# Tracing mutations in a nanobody against a Streptomyces HEAT repeat protein

The target, all or part of a HEAT repeat domain-containing protein from an unclassified Streptomyces: MRDGDLLPEITRALLSLAEAPDADVRGEAAAALAGSPDRTPAVADALAVLLGEDNQLVRLEAAYGLALRDDPRTAEAIERVGPLGDGFEHDPRVDGLWRWRWRNGNSPGE

The starting binder, a 114-residue nanobody: DVQLQESGGGLVQAGGSLRLSCAASGSILRFYLLGWWRQAPGKEREFVARIINRDDIQLADSVKGRFTISIDSAENTLALQMNRLKPEDTAVYYCFAESLGSYWGQGTQVTVSS

Predicted complex (target, then binder):
Amino acid sequence: MRDGDLLPEITRALLSLAEAPDADVRGEAAAALAGSPDRTPAVADALAVLLGEDNQLVRLEAAYGLALRDDPRTAEAIERVGPLGDGFEHDPRVDGLWRWRWRNGNSPGE
Amino acid sequence: DVQLQESGGGLVQAGGSLRLSCAASGSILRFYLLGWWRQAPGKEREFVARIINRDDIQLADSVKGRFTISIDSAENTLALQMNRLKPEDTAVYYCFAESLGSYWGQGTQVTVSS
């Protein structure tokens, strides 16, 4: 079990990086925040802001992070990712988001 | 932008067969759910057949044993083989595909005469 005192410092650093001027830095912060064990609302809120990123893969990371938290914004997040092209047939984030839709009654295909 | 186009509908006598195809823009394999629904006049759209995760095939009880659903990845199509057709199979048949988004085709008319 990690020392709980260090997690808030790590989270604050990641939240700062998520607002960095460099889009590549923000994208890496999105991936780290999505996978973070920190389940506080501050992380979920940052992921929701990252849904506004121009880079579709960053939006995908953010949406996936919200789905892992079962955040009520996840359905909107999926729409914000937008249409994906080829190459995502086995992407675990896309699989996880689709399973979230299925579990939560958001699929007309049920 | 996903586009689905059905083909193969038409008029057929009871007992006959038809094969429907659904062509997708881009790879059909990117979808986690592919299927067919139908809507008869004055009725709500109803489930016919679907494939989940490319290998879990589910059919409505009313078509089991008569209809077969398949993916032809080489042709990039979803197919519905309909055998021993009955007048109650008369409907507009819709292709459906889903991953992060959900997409419907425009529909193709199937009419089964007595």

The site combined target helices bearing V94, D95, W98, R101 and W102 with loops around D86, E89 and G109. The binder's CDR1 reached the acidic loop and W98, CDR2 lay against both tryptophans, and CDR3 set a leucine among hydrophobic residues.

All structures and outcomes here came from computation, not from experiment. Each variant was compared with the baseline, the best design up to that point. Numbering is sequential along each chain rather than by an antibody scheme, and residues belong to the binder unless assigned to the target.

## L29V, R50Y and S99V

In the L29V, R50Y, S99V variant, predicted recognition of the target was far poorer. No reliable complex emerged. R50 in CDR2 had hydrogen-bonded to the backbone of target G109, which tyrosine might not reach. However, L29 had also grazed target E89 and S99 had made a backbone hydrogen bond to target R101, so the cause remained open.

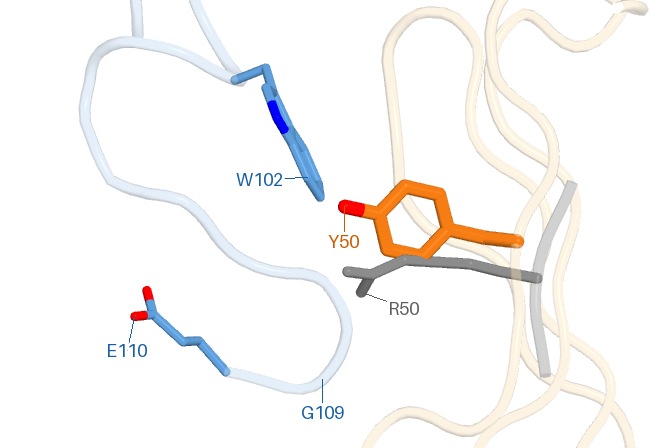
R50Y is shown near target W102, G109 and E110, with the old side chain gray, the new one orange and target residues blue. In every panel, a dashed line is a polar contact in that particular model; the description keeps to bonds found in a majority of the models.

## S27N, Y32T and N53Y

Once S27N, Y32T and N53Y were made, the modelled interaction was about as strong as before, and the baseline stayed. In CDR1, T32 kept tyrosine's contact with target W98 but lost those with target E89, V94 and D95. Possibly in compensation, N27 added a hydrogen bond to target E89, and Y53 in CDR2 settled against target D95, W98 and R99.

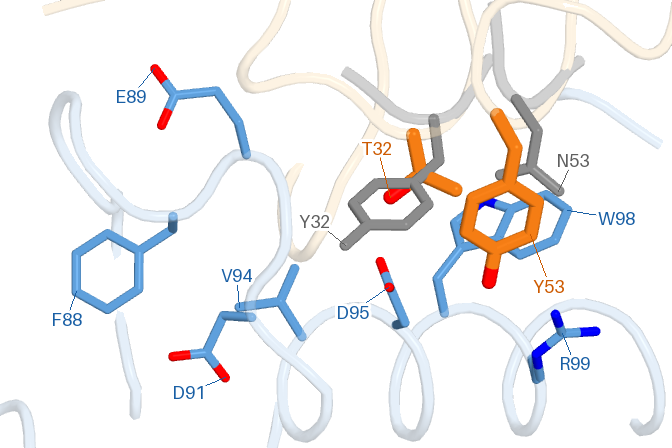
Y32T and N53Y are shown with target E89, V94, D95, W98 and R99.

## G26D, R30K, S99D and G101R

With G26D, R30K, S99D and G101R introduced, the predicted verdict for binding was improvement. K30 traded arginine's salt bridge with target D86 for a hydrogen bond to the backbone of target L84. In CDR3, D99 kept its backbone bond, the new arginine lay against target G82 and P83, and L100 gained contact with target W98.

The added packing may have outweighed the costs, since D26 put negative charge near target D86 and S27 lost its bond to that residue. All four mutations entered the baseline.

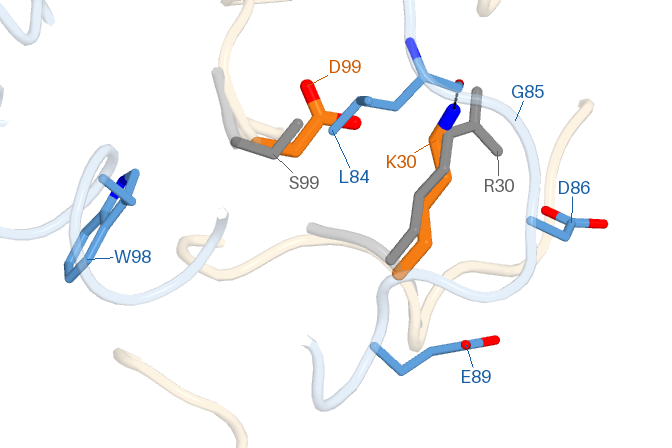
R30K and S99D are shown with target L84, G85, D86, E89 and W98.

## L29S, L33P and F96Y

The short version for L29S, L33P and F96Y: much worse predicted binding. The complex could not be modelled with confidence. L33 in CDR1 had rested on target W98, W102 and G109, and F96 in CDR3 on target P108 and G109. Proline's shorter reach or tyrosine's extra hydroxyl could have disturbed this packing.

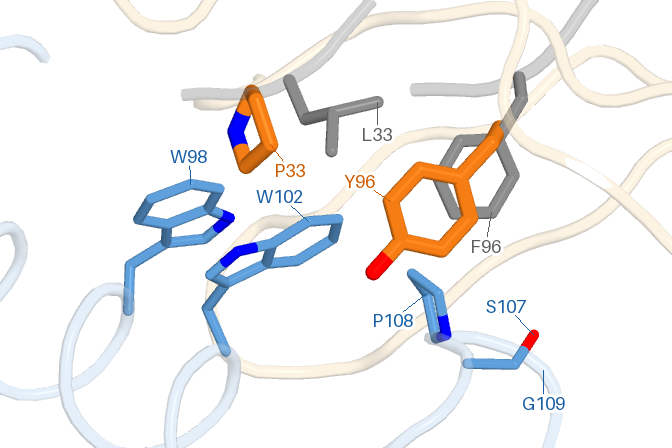
L33P and F96Y are shown with target W98, W102, P108 and G109.

## I52L, F96Y, D99P and R101L

In the I52L, F96Y, D99P, R101L variant, computed recognition was far poorer, with no dependable pose. I52 in CDR2 had touched both target tryptophans, and the other positions all lay at the CDR3 interface. Proline restricts the backbone, so it may have distorted the stretch where D99 bonded to target R101.

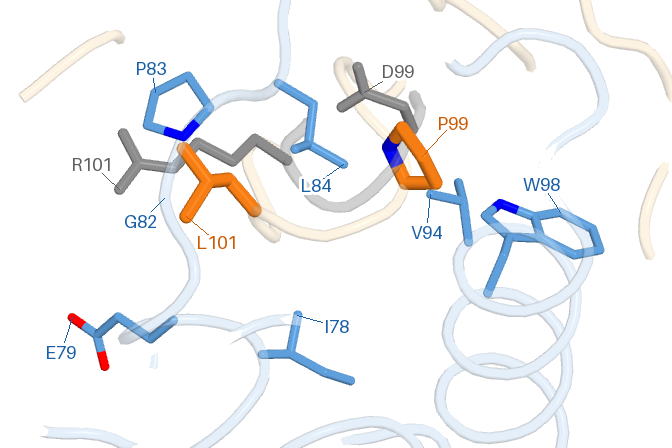
R101L and D99P are shown with target G82, P83, L84 and W98.

## D26P, K30I, Y32K and S102T

Once D26P, K30I, Y32K and S102T were made, the predicted interaction was undermined. K32 formed a salt bridge with target D95 but gave up tyrosine's hydrogen bonds to the backbone of target F88, E89 and D91. I30 touched target E89 but lost the bond to target L84, P26 made no steady contact, and T102 behaved like serine. Contacts from W37, R54 and D99 also disappeared, so the new charge pair apparently could not offset the losses.

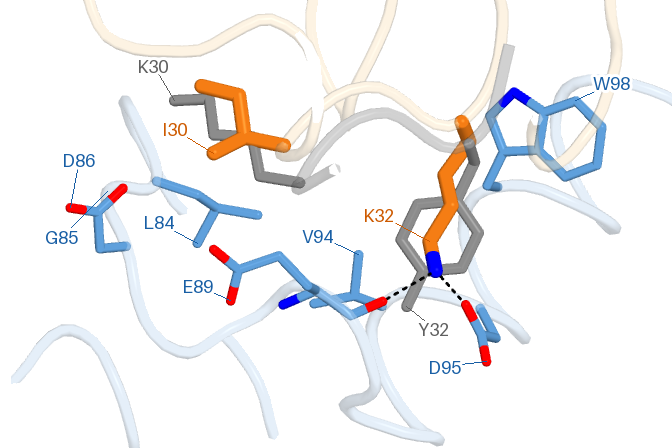
Y32K and K30I are shown with target L84, E89, D95 and W98.

## D26R, L33S, N53D and E98F

With D26R, L33S, N53D and E98F introduced, the computed verdict was severe impairment, and no trustworthy pose remained. E98 in CDR3 had formed a salt bridge with target R101 and hydrogen bonds to target W98 and S107, which phenylalanine cannot supply. Serine also offered less hydrophobic surface than L33. Either loss might have overwhelmed any benefit of a positive charge near target D86.

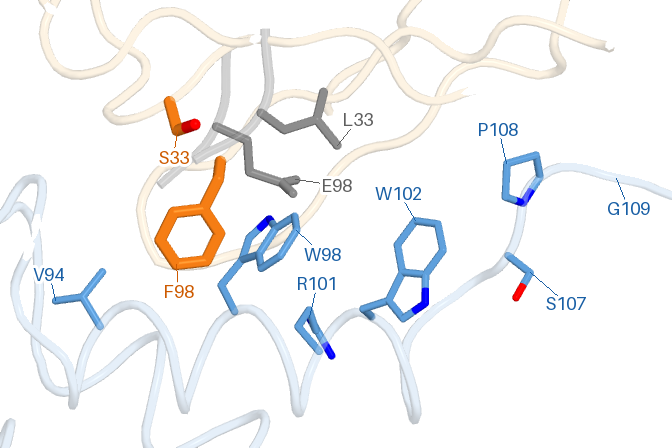
E98F and L33S are shown with target W98, R101, W102 and S107.

## L33K, R54N and R101K

The short version for L33K, R54N and R101K: predicted binding was far weaker. The binder's placement became uncertain. Lysine brought charge to a position that had faced the target's tryptophans, while asparagine may have been too short for the bond from R54 to the backbone of target E89. R101K was chemically the mildest change.

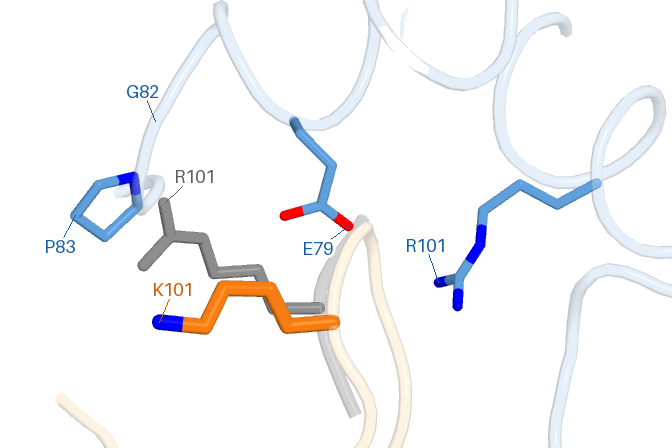
R101K is shown near target E79, G82, P83 and R101, with the variant laid onto the earlier design's pose.

## Y32T, L33P, R54M and L100F

In the Y32T, L33P, R54M, L100F variant, predicted recognition was much poorer, without a credible complex. L100 had nestled among target I78, V81, L84, V94, L97 and W98, where a rigid ring might fit badly. Y32T had been tolerated in different company, whereas L33P had already appeared in a large decline.

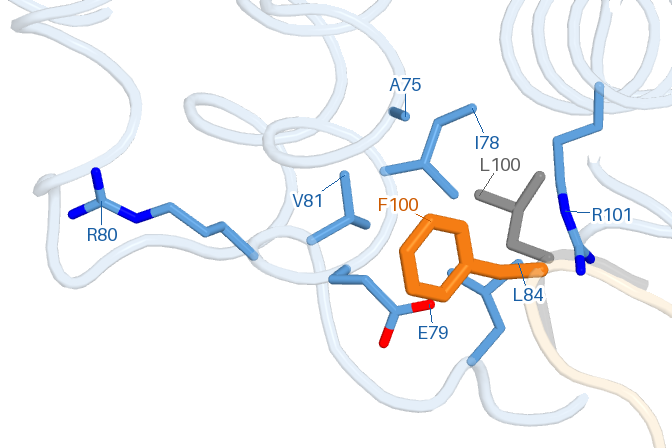
L100F is shown near target I78, V81, L84 and R101, with the variant superimposed on the earlier design's pose.

## K30R, L33N, L100F and R101G

Once K30R, L33N, L100F and R101G were made, the modelled interaction was badly undermined and the pose became unreliable. K30R and R101G merely restored starting residues. That made polar N33 beside the target's tryptophans and bulky F100 in its hydrophobic pocket the likelier causes.

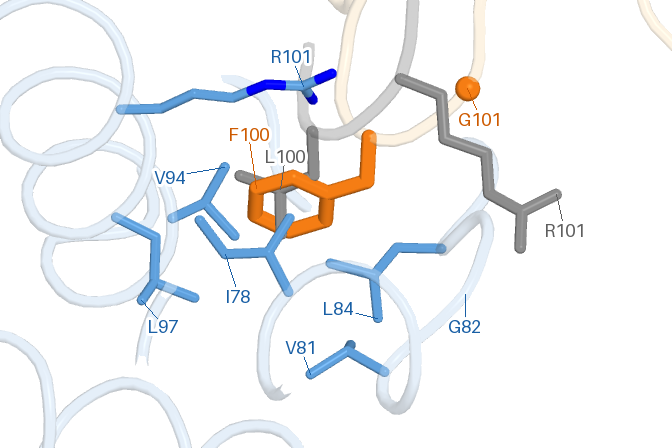
L100F and R101G are shown with target I78, V81, G82, L84 and L97.

## N53L and R101S

With N53L and R101S introduced, the predicted verdict was improvement, and both joined the baseline. Asparagine had only brushed the target helix, but L53 lay against target W98 and R99, a plausible gain because leucine suits an aromatic surface. S101 only skimmed target G82 and P83, suggesting that arginine's packing there was dispensable. E98 gained a hydrogen bond to the backbone of target G109, while S102 lost one to target R101.

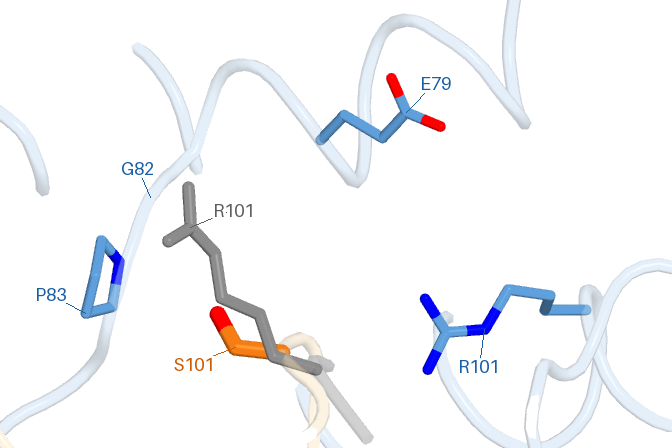
R101S is shown with target E79, G82, P83 and R101.

## L29V and I52L

The short version for L29V and I52L: much worse computed binding. Although both mutations were conservative, no convincing pose was found. Moving the side-chain branch at position 52 could have spoiled the fit against target W98 and W102. L29 had hardly met the target, but valine might have altered the shape of CDR1.

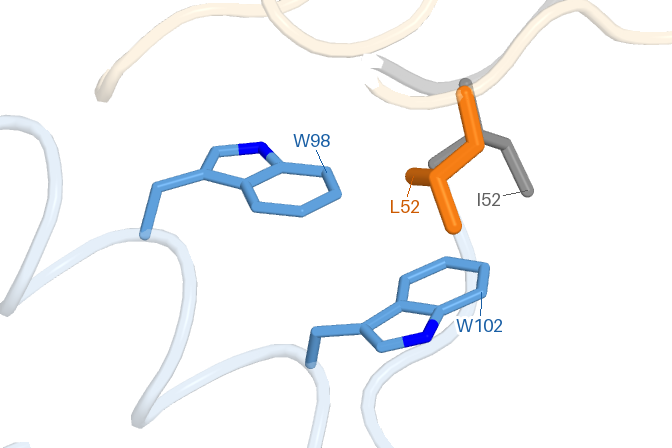
I52L is shown with target W98 and W102.

## L29F, Y32F, L100F and S101G

In the L29F, Y32F, L100F, S101G variant, computed recognition was far poorer. F100 still occupied the pocket, though it exchanged contact with target L84 for packing against target R101. F32 lost target D95, F29 remained peripheral, and G101 had no steady contact. Elsewhere, E98 lost its hydrogen bond to target W98, and K30 swapped its bond to target L84 for a salt bridge with target D86. These shifts did not clearly explain so large a drop.

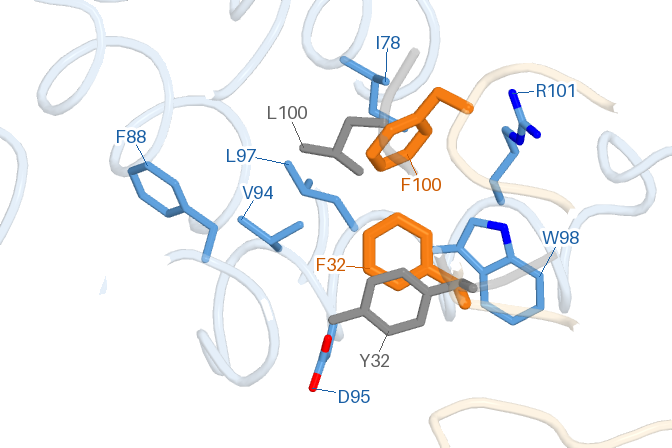
L100F and Y32F are shown with target I78, V94, D95, L97 and W98.

## R54Y and L100Q

Once R54Y and L100Q were made, the predicted interaction was greatly weakened, leaving no well-defined complex. By then R54 made only glancing contact with target E89, whereas L100 sat in the hydrophobic pocket. Burying glutamine's polar amide there was the more plausible cost.

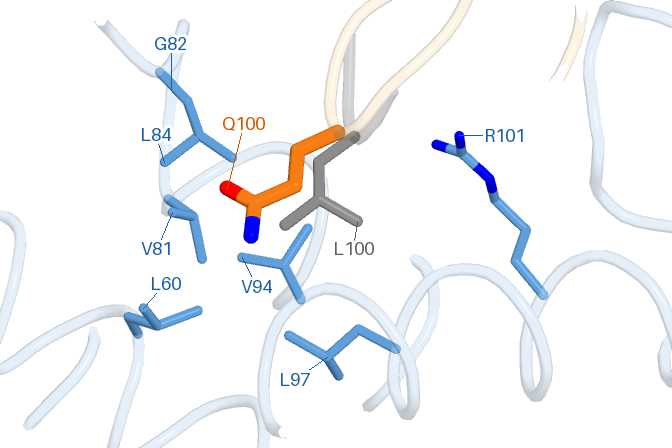
L100Q is shown near target V81, L84, V94 and L97, with the variant laid onto the earlier design's pose.

## R50S and E98H

With R50S and E98H introduced, the modelled verdict was severe impairment, with the pose again uncertain. Both original residues had hydrogen-bonded to the backbone of target G109. Serine probably lacked the reach, and histidine lacked the negative charge that had paired E98 with target R101.

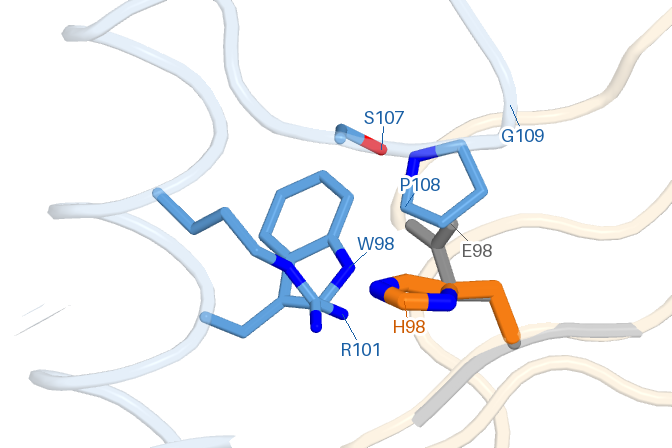
E98H is shown near target W98, R101, S107 and G109, with the variant superimposed on the earlier design's pose.

## K30S, Y32L, I52L and L53K

The short version for K30S, Y32L, I52L and L53K: binding was predicted to be far weaker. S30 lost the bond to target L84, and L32 kept only target W98. K53 formed a salt bridge with target D95 but sat near the positive target R99, where repulsion may have cancelled the benefit. L52 still touched both target tryptophans, so lost contact did not explain its recurrence in poor variants.

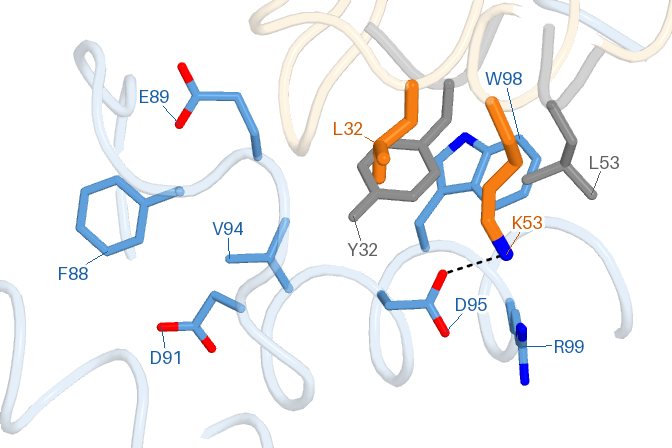
Y32L and L53K are shown with target V94, D95, W98 and R99.

## L29N, Y32P and R54Y

In the L29N, Y32P, R54Y variant, predicted recognition was far better, and all three mutations were kept. Y54 lay against target H90 and D95 and hydrogen-bonded to the latter, a role suited to a ring bearing a hydroxyl. P32 touched only target W98, but may have stiffened CDR1 or made room for Y54. N29 and S27 met target E89, while S27 bonded to target D86 and K30 to target G85.

These gains apparently outweighed small losses at L33, L53 and E98. No mutation could be credited alone, but the result pointed to L100Q as the earlier liability alongside R54Y.

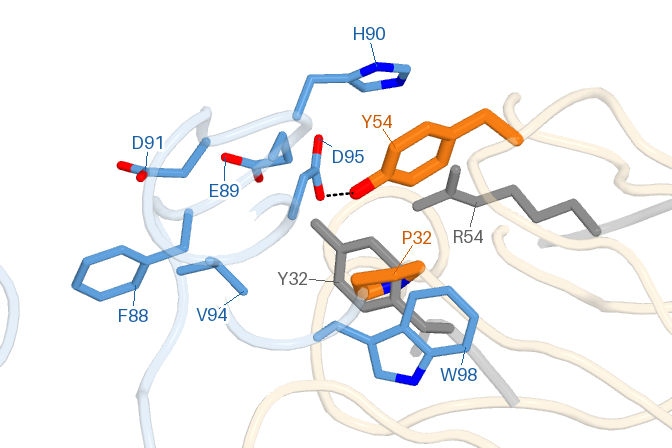
Y32P and R54Y are shown with target E89, H90, V94, D95 and W98.

## The resulting design

This last variant was the best overall, with a confidently modelled interface and far better predicted binding than the start. It carried G26D, L29N, R30K, Y32P, N53L, R54Y, S99D and G101S.

Its sequence: DVQLQESGGGLVQAGGSLRLSCAASDSINKFPLLGWWRQAPGKEREFVARIILYDDIQLADSVKGRFTISIDSAENTLALQMNRLKPEDTAVYYCFAEDLSSYWGQGTQVTVSS

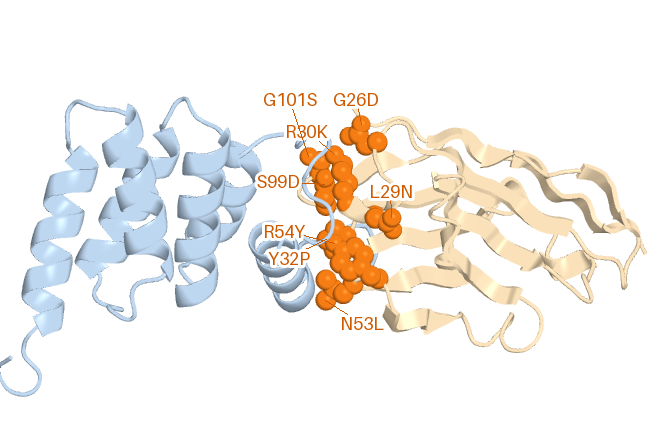
The whole final complex is shown with the target pale blue, the binder pale orange and side chains that differ from the start as orange spheres.

## What the target wants from a binder

The predictions favored leucine at 100 for the pocket lined by target I78, V81, L84, V94 and L97, and aliphatic L33, I52 and L53 around target W98. They also favored acidic E98 opposite target R101, with R50 and F96 meeting the loop around target G109. At the rim, the best combination was N29, K30, P32 and Y54, with small S101 sufficient in CDR3.

The predictions disfavored aromatic or polar residues at 100, polar residues or proline at 33, I52L, F96Y, and replacement of R50 or E98. Lysines paired with target D95 also appeared only in poorer variants. Because mutations always came in groups, these preferences were inferences from recurring patterns.